# Side-chain requirements of a nanobody against a Microbacterium DNA mismatch repair protein

The target is a DNA mismatch repair protein from Microbacterium, possibly a single domain of it: MTMTMTEQTAAALGDALRPVAVRRGLWRVVDAAGRIVGHLEARDDETGCRFIARRFHAASGRLRTIGEFWSAREAAECLRWSR

The starting binder is a 126-residue nanobody: DVQLVESGGGLVQAGGSLRVSCAASGRTSSIFVTGWFRQAPGKEREFVAAIFWSSGSTYYADSVKGRFTISRDSAKNTVYLQMNSLKPEDTAVYYCAADDPSRKPTSSDRDDADYWGQGTQVTVSS

In silico complex, binder last:
Amino acid sequence: MTMTMTEQTAAALGDALRPVAVRRGLWRVVDAAGRIVGHLEARDDETGCRFIARRFHAASGRLRTIGEFWSAREAAECLRWSR
Amino acid sequence: DVQLVESGGGLVQAGGSLRVSCAASGRTSSIFVTGWFRQAPGKEREFVAAIFWSSGSTYYADSVKGRFTISRDSAKNTVYLQMNSLKPEDTAVYYCAADDPSRKPTSSDRDDADYWGQGTQVTVSS
């Protein structure tokens, strides 16, 4: 039995943050209170699968890329620590 | 388990540079990420920079990007934060932090890291 990408992303975020699927390969990340923390995006290319972490800035309403990683866990940790 | 010890803090003039170090000891083989947070008086602790041990990937808070560089020395189990172009607003206690993915995630929103050092003071005078 294979875990879905959403299940894999949830495992990477732990209990403090929750992914909400927006579309295939794109998740909104929220905290326990439901506030938007940012996005995670999986992108495939010839070099492999990259995971882009973007932090949500509530004052501007914009997402800013804070890093690109080779694993969902790294990208999730980036969002968890940088919030 | 794991102990983190910071060093290298001090007083520096605005525009100057300083390097702080975080030495890890104990059961360090499962540490996934090590990094730095800081806390100025009367403010909440904020993230500064982190480095992932396996990939070497780094990431930074916007306020320090381009001025601070995090690096590691695997032989010494030590992480460094090189701080350049320092500003008075960089004044804070700098804490080393590390995560161990073998520990179960906590349900608390307030705990960002599994291990913390005691902190080292950095003061930037104008």

Numbering is sequential along each chain and follows no antibody scheme. No experiment stands behind the structures or the binding outcomes; both are computed predictions.

The starting site centers on a target helix bearing Arg73, Glu74, Glu77, Arg80 and Trp81. Binder Val33, Phe37, Phe47, Ala50, Tyr59, Ala97, Asp99 and Ala113 surround the tryptophan, while binder Phe32 and Phe52 lie against the helix's charged residues. Binder Asp62 and Asp112 form salt bridges with target Arg64 and Arg83, respectively. Each candidate is made by mutating the running best, initially this starting binder.

(1) The modeled complex suggests that Ala50Pro/Phe52Leu/Thr58Asn/Asp109Glu greatly loosens binding. No reliable pose emerges. In the starting binder, Ala50 touches target Trp81 and Phe52 covers target Phe69, Glu74 and Glu77, whereas the other two positions are peripheral. Proline may distort the backbone and leucine offers less surface, but the four effects cannot be separated.

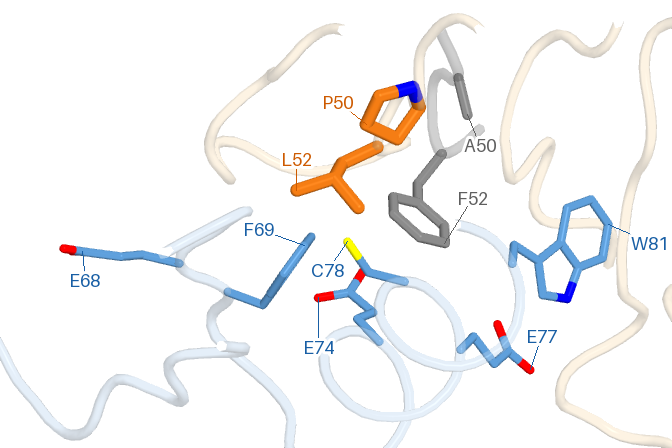
Phe52Leu and Ala50Pro near target Phe69, Glu74, Glu77 and Trp81, with old side chains gray, new ones orange and target residues blue. Only one of the repeated predictions is pictured each time, with dashes for its possible hydrogen bonds; the discussion ignores those that don't recur across predictions.

(2) There is reason to expect that Ala50Ile/Lys104Leu makes binding weaker. Ile50 keeps the contact with target Trp81 and adds Cys78, while position 104 makes no lasting contact as either residue. Binder Tyr59 trades target Phe69 for Ile66 and loses its hydrogen bond to the Glu77 backbone, a rearrangement that may cost more than the added packing returns.

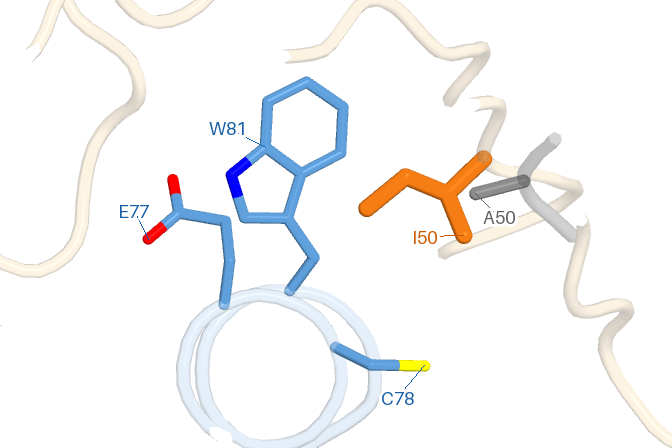
Ala50Ile beside target Glu77, Cys78 and Trp81.

(3) With Ala97Leu, the predicted affinity falls steeply. Binder Ala97 rests directly against target Trp81, and with leucine the complex has no dependable geometry. There is probably little room here beyond a methyl group.

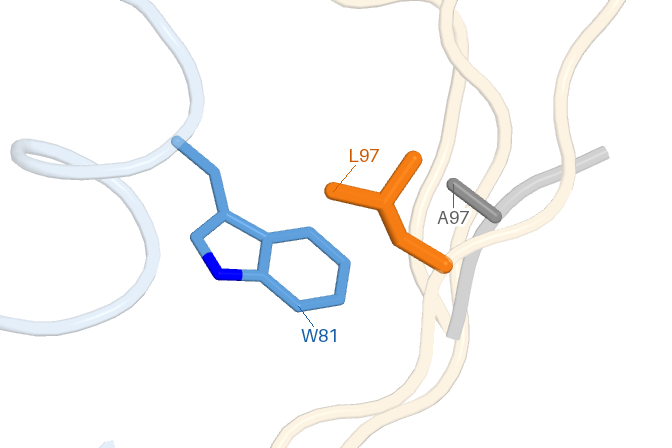
Ala97Leu beside target Trp81.

(4) What is modeled in this case is Asp99Gln, and it appears to impair binding severely. Although close to the like-charged target Glu77, binder Asp99 forms a salt bridge with Arg80 and a hydrogen bond to Trp81. The neutral amide yields no credible pose, suggesting that these bonds outweigh the repulsion.

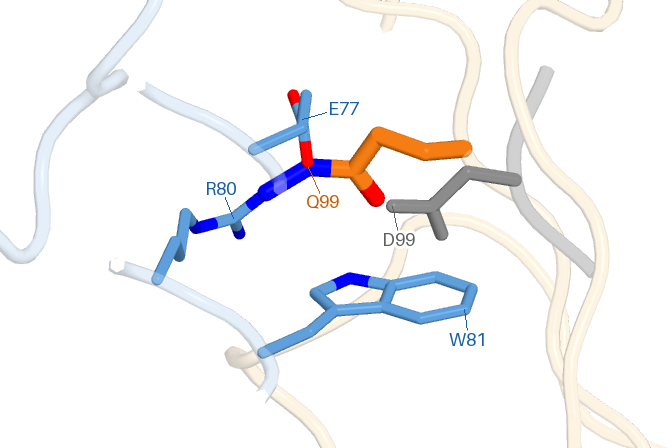
Asp99Gln among target Glu77, Arg80 and Trp81.

(5) Owing to Pro101Arg/Lys104Leu/Thr106Gln/Asp111Glu, the modeled complex strengthens, and this candidate becomes the running best. The binder's CDR3 loop, previously little engaged along this stretch, now hydrogen-bonds to target Arg73 through the backbones of Asp100, Arg101 and Arg103. Binder Leu104 lies against target Ala11 and Arg73, binder Gln106 touches target Asp15, and binder Pro105 makes a backbone hydrogen bond with that aspartate's main chain. Position 111 has no lasting contact. The gain plausibly comes from seating the whole loop, and no single mutation can be credited.

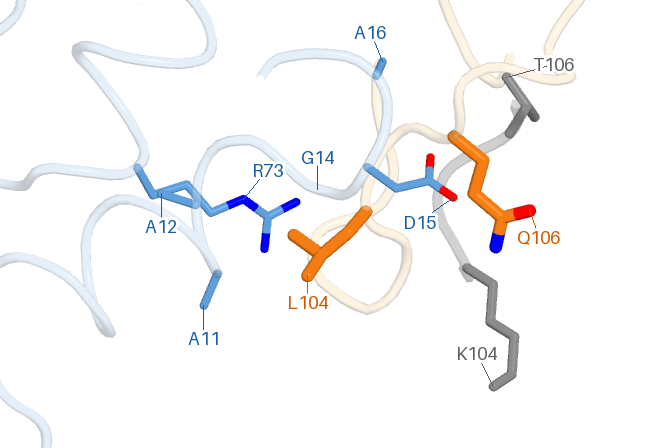
Lys104Leu and Thr106Gln near target Ala11, Asp15 and Arg73, with the old binder laid onto the new pose.

(6) The modeled complex suggests that Phe52Met/Asp99Gly loosens binding drastically. The binder gives up both its ring against target Phe69 and its carboxylate beside target Arg80, and no trustworthy pose remains. Either loss could be responsible.

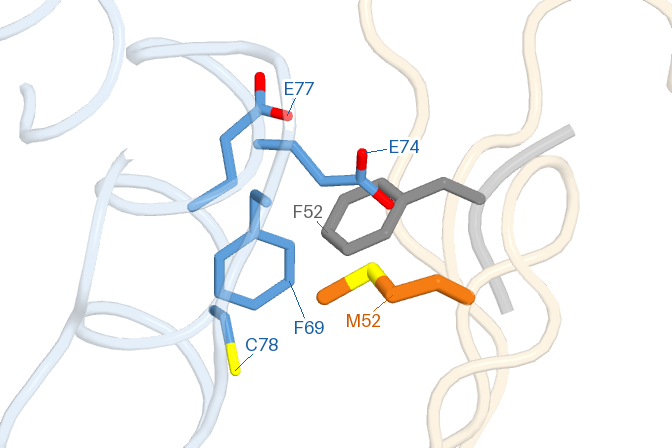
Phe52Met near target Phe69, Glu74, Glu77 and Cys78.

(7) There is reason to expect that Phe32Val/Ser57Asn makes binding much weaker. Binder Phe32 spans target Arg73, Glu74 and Glu77, and binder Ser57 touches target Phe69. The mutant cannot be placed with confidence. Valine may be too short to cover those long side chains, although its effect is not isolated.

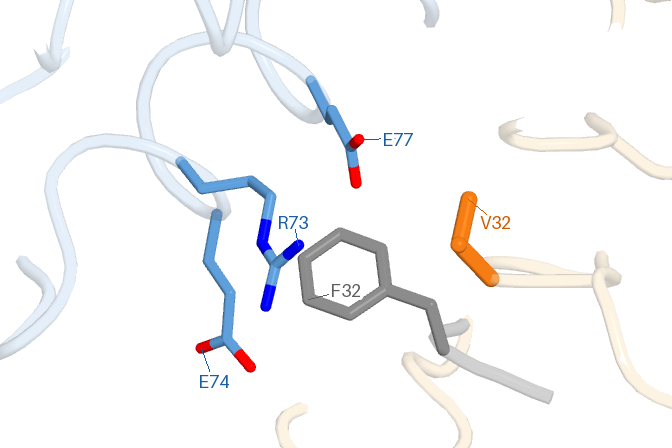
Phe32Val beside target Arg73, Glu74 and Glu77.

(8) With Asp112Lys, the predicted affinity rises, and the mutation is carried forward. The salt bridge with target Arg83 disappears, but the binder's backbone hydrogen bonds to target Arg80 and Trp81 persist. The lysine additionally packs against Trp81 and hydrogen-bonds to the backbones of Trp81 and Arg83. A long, positive side chain probably suits the exposed carbonyls where the helix ends, at the target's C-terminus.

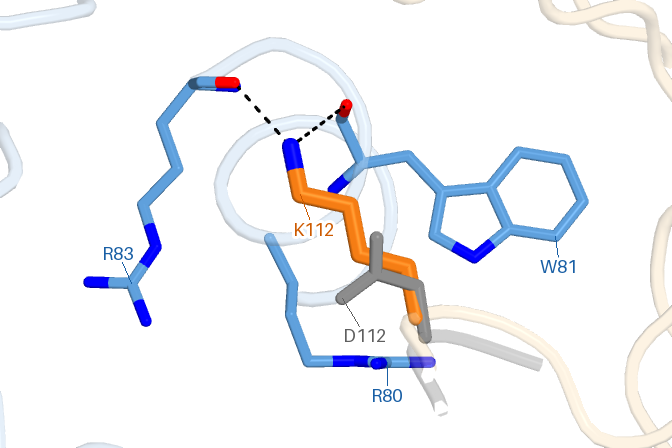
Asp112Lys beside target Arg80, Trp81 and Arg83.

(9) What is modeled in this case is Phe32Pro/Val33Tyr/Thr34Val/Asp99Asn, and it appears to impair binding severely. No convincing pose is found. The binder loses the Phe32 ring and the charge that pairs with target Arg80, while a bulky tyrosine replaces a valine fitted against target Glu77 and Trp81. Position 34 only grazes the target, but any of the others could account for the result.

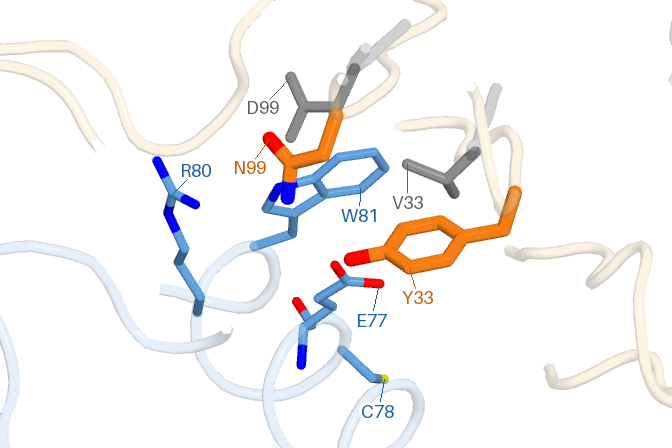
Asp99Asn and Val33Tyr near target Glu77, Arg80 and Trp81.

(10) Owing to Pro105Leu/Glu111Asp, the modeled complex weakens sharply. Binder Pro105 packs against target Arg80 and makes backbone hydrogen bonds with Asp15 and Ala16, whereas leucine only touches target Gly14. Binder Asp100 and Arg103 also lose their bonds to target Arg73. Since position 111 scarcely meets the target, the likelier cause is losing a proline that holds the loop in shape.

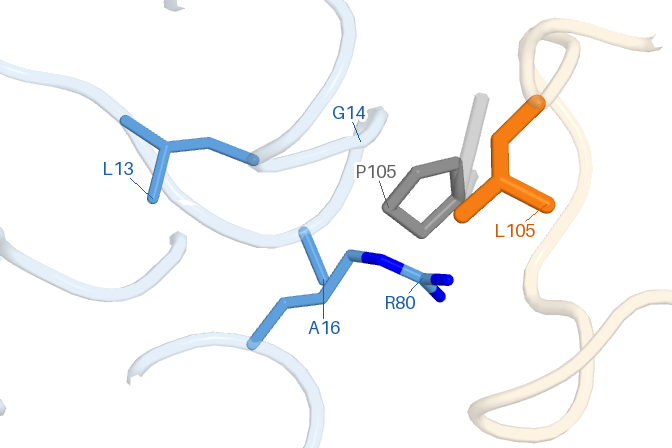
Pro105Leu near target Gly14, Ala16 and Arg80.

(11) The modeled complex suggests that Asp99Glu/Glu111Asp does not appreciably change binding, and the running best stands. Binder Glu99 remains near target Glu77 but lacks the bonds to Arg80 and Trp81, and binder Asp111 has no lasting contact. The contacts do not explain why these losses are tolerated.

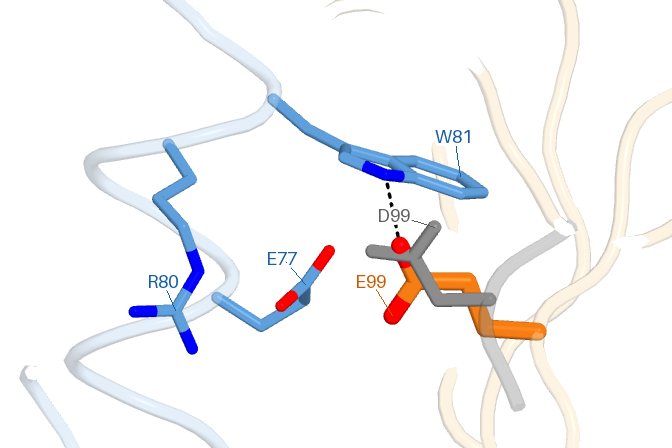
Asp99Glu near target Glu77, Arg80 and Trp81.

(12) There is reason to expect that Asp99Glu alone makes binding weaker. The longer binder side chain pairs with target Arg73 in place of Arg80 and leaves Trp81. Binder Ala97 also loses Trp81, and binder Pro105 loses its backbone bond with target Asp15. The charge is preserved but apparently misplaced. Comparison with candidate 11 implies that position 111 matters indirectly, and that Glu111Asp is not harmful in itself.

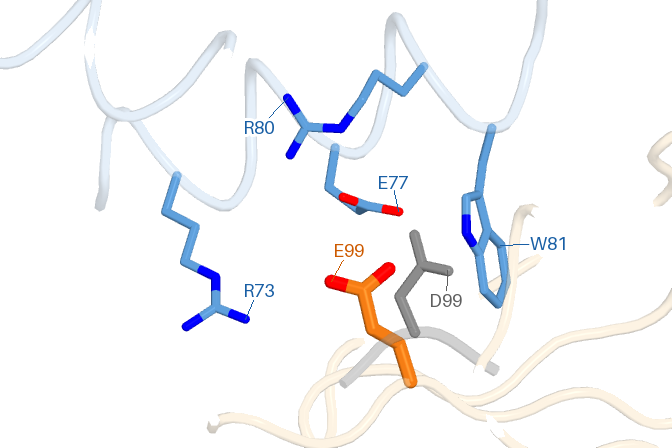
Asp99Glu among target Arg73, Glu77, Arg80 and Trp81.

(13) With Ala50Ser/Leu104Asp/Pro105Val/Ser107Pro, the predicted affinity falls steeply, leaving no reliable pose. Polar groups replace the binder's nonpolar contacts with target Trp81 at position 50 and with Gly14 and Arg73 at position 104. The loop also loses Pro105, and Ser107, which hydrogen-bonds to target Asp15, gives way to a residue with no backbone NH. Each change is a plausible liability.

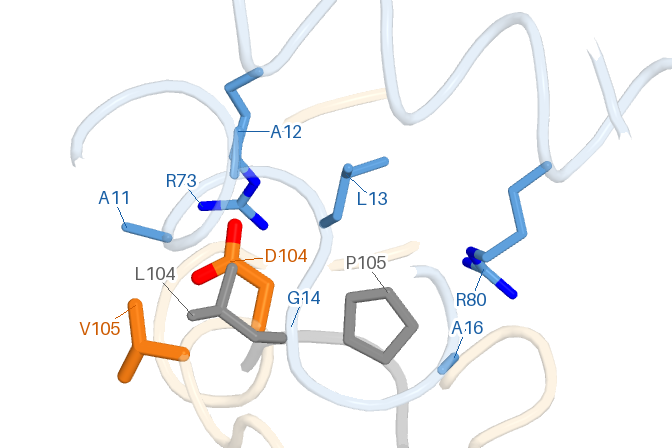
Pro105Val and Leu104Asp near target Gly14, Ala16, Arg73 and Arg80, with the variant laid onto the earlier design's pose.

(14) What is modeled in this case is Phe52Ser, and it appears to impair binding severely. The binder no longer adopts a dependable position. This single mutation shows the importance of position 52, presumably because serine cannot fill the space between target Phe69, Glu74 and Glu77.

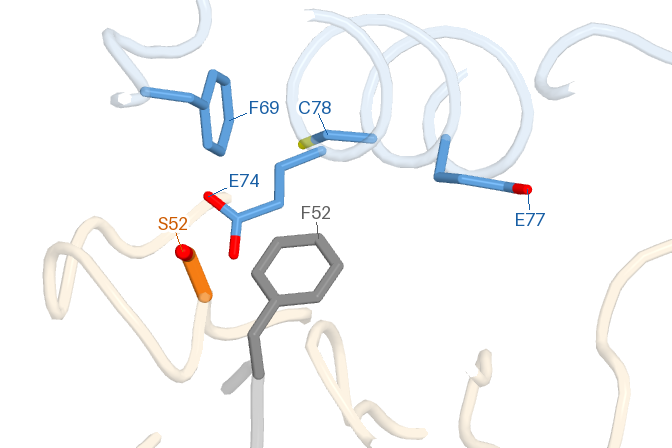
Phe52Ser near target Phe69, Glu74, Glu77 and Cys78.

(15) Owing to Asp99Arg, the modeled complex weakens sharply. Binder Arg99 gains a salt bridge with target Glu77, but it faces the like charge of Arg80 and makes no hydrogen bond to Trp81. Binder Asp100 and Arg101 lose their bonds to target Arg73. Arg80 thus seems the more valuable partner for this position.

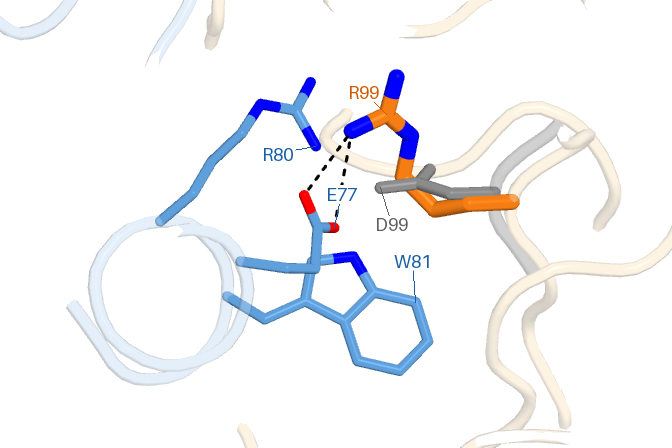
Asp99Arg among target Glu77, Arg80 and Trp81.

(16) The modeled complex suggests that Ser57Asn/Tyr59Leu/Arg101Gln/Lys112Val loosens binding. Binder Asn57 adds a hydrogen bond to target Glu74, and binder Gln101 retains the backbone bond to target Arg73. However, binder Leu59 exchanges target Phe69 for Ile66 and cannot bond to the Glu77 backbone, and binder Val112 keeps only packing, against target Arg80 and Trp81. The lost hydrogen bonds may outweigh the new one.

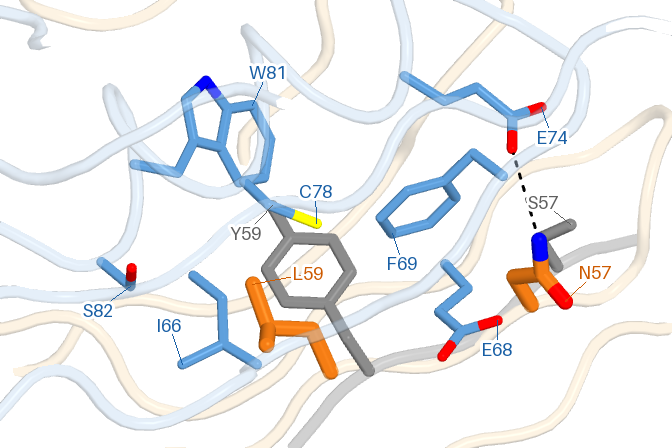
Tyr59Leu and Ser57Asn near target Ile66, Phe69, Glu74 and Cys78.

(17) There is reason to expect that Phe52Ile/Ser57Ala makes binding much weaker. Both original binder residues touch target Phe69, and their replacements give no credible pose. Although the mutations are not separated, the result fits a need for a flat ring at position 52, beyond mere hydrophobicity.

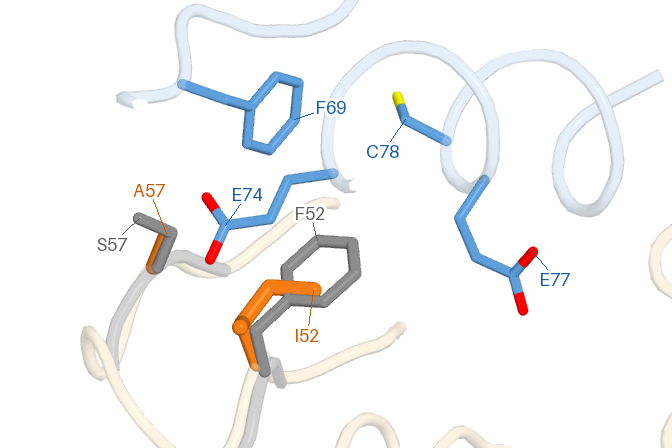
Phe52Ile and Ser57Ala near target Phe69, Glu74 and Glu77, with the variant laid onto the earlier design's pose.

(18) With Phe52Trp, the predicted affinity falls steeply. The indole retains target Phe69 and Glu74, reaches Cys78 and hydrogen-bonds to the Glu74 backbone, but leaves Glu77. Nearby, binder Ser55 loses its bond to target Glu74, and binder Val33 and Tyr59 lose target Glu77 and Phe69, respectively. The larger ring probably displaces its neighbors.

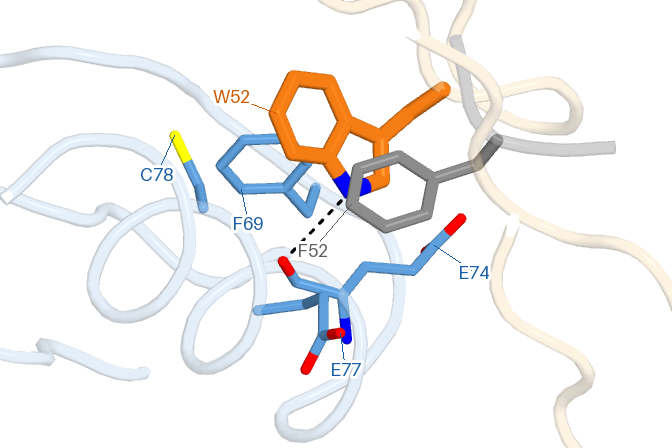
Phe52Trp among target Phe69, Glu74, Glu77 and Cys78.

(19) What is modeled in this case is Ala50Ile/Asp99Glu, and it appears to enhance binding, so both mutations are kept. Binder Ile50 packs against target Trp81, and binder Glu99 now preserves the Arg80 salt bridge and the Trp81 hydrogen bond. Binder Tyr59 shifts from target Phe69 to Ile66, while binder Phe32 and Val33 leave target Glu77. Relative to candidate 12, only Ile50 differs, so it may position the tryptophan to suit the longer acid. Its benefit seems to depend on context, given candidate 2.

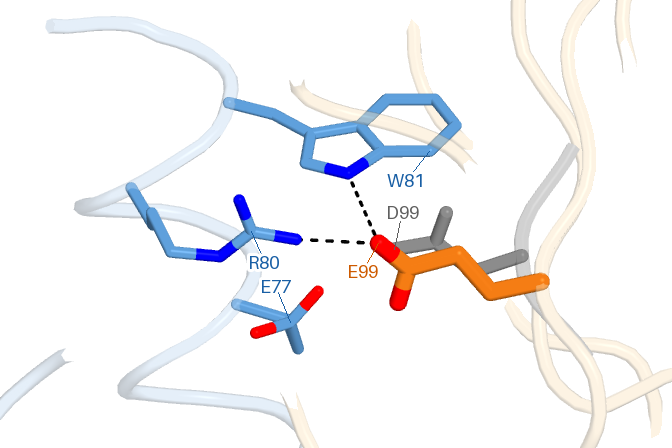
Asp99Glu beside target Glu77, Arg80 and Trp81.

Candidate 19 is the best design overall, with a confidently modeled interface and much stronger predicted binding than the start. It carries Ala50Ile/Asp99Glu/Pro101Arg/Lys104Leu/Thr106Gln/Asp111Glu/Asp112Lys.

Its sequence is: DVQLVESGGGLVQAGGSLRVSCAASGRTSSIFVTGWFRQAPGKEREFVAIIFWSSGSTYYADSVKGRFTISRDSAKNTVYLQMNSLKPEDTAVYYCAAEDRSRLPQSSDREKADYWGQGTQVTVSS

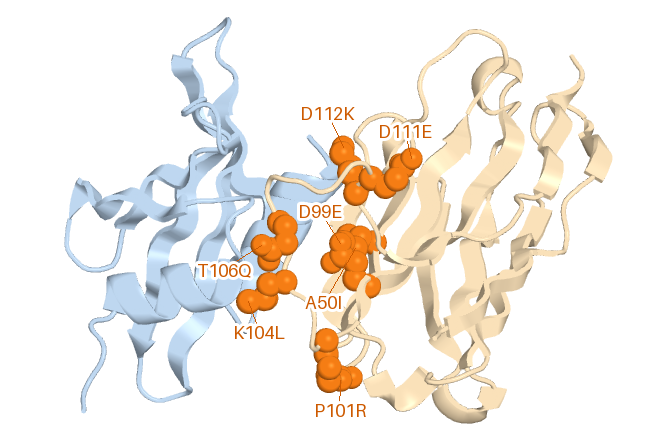
The final complex, with the target pale blue, the binder pale orange and side chains that differ from the start as orange spheres.

The predictions favor a binder that encloses target Trp81 with nonpolar residues at positions 33, 37, 47 and 50 while keeping position 97 small. Position 52 needs phenylalanine against target Phe69 and Glu74, and binder Phe32 and Tyr59 are worth retaining, though neither is tested alone. Position 99 needs an acid that reaches target Arg80 and Trp81, either aspartate or glutamate accompanied by Ile50. Lysine is favored at position 112, against the backbone at the helix end. The CDR3 loop fares best with Leu104 and Pro105 in place and its backbone bonded to target Arg73, Asp15 and Ala16. The changes to avoid are a neutral or positive residue at 99, a smaller or larger one at 52, bulk at 97, and loss of the proline at 105.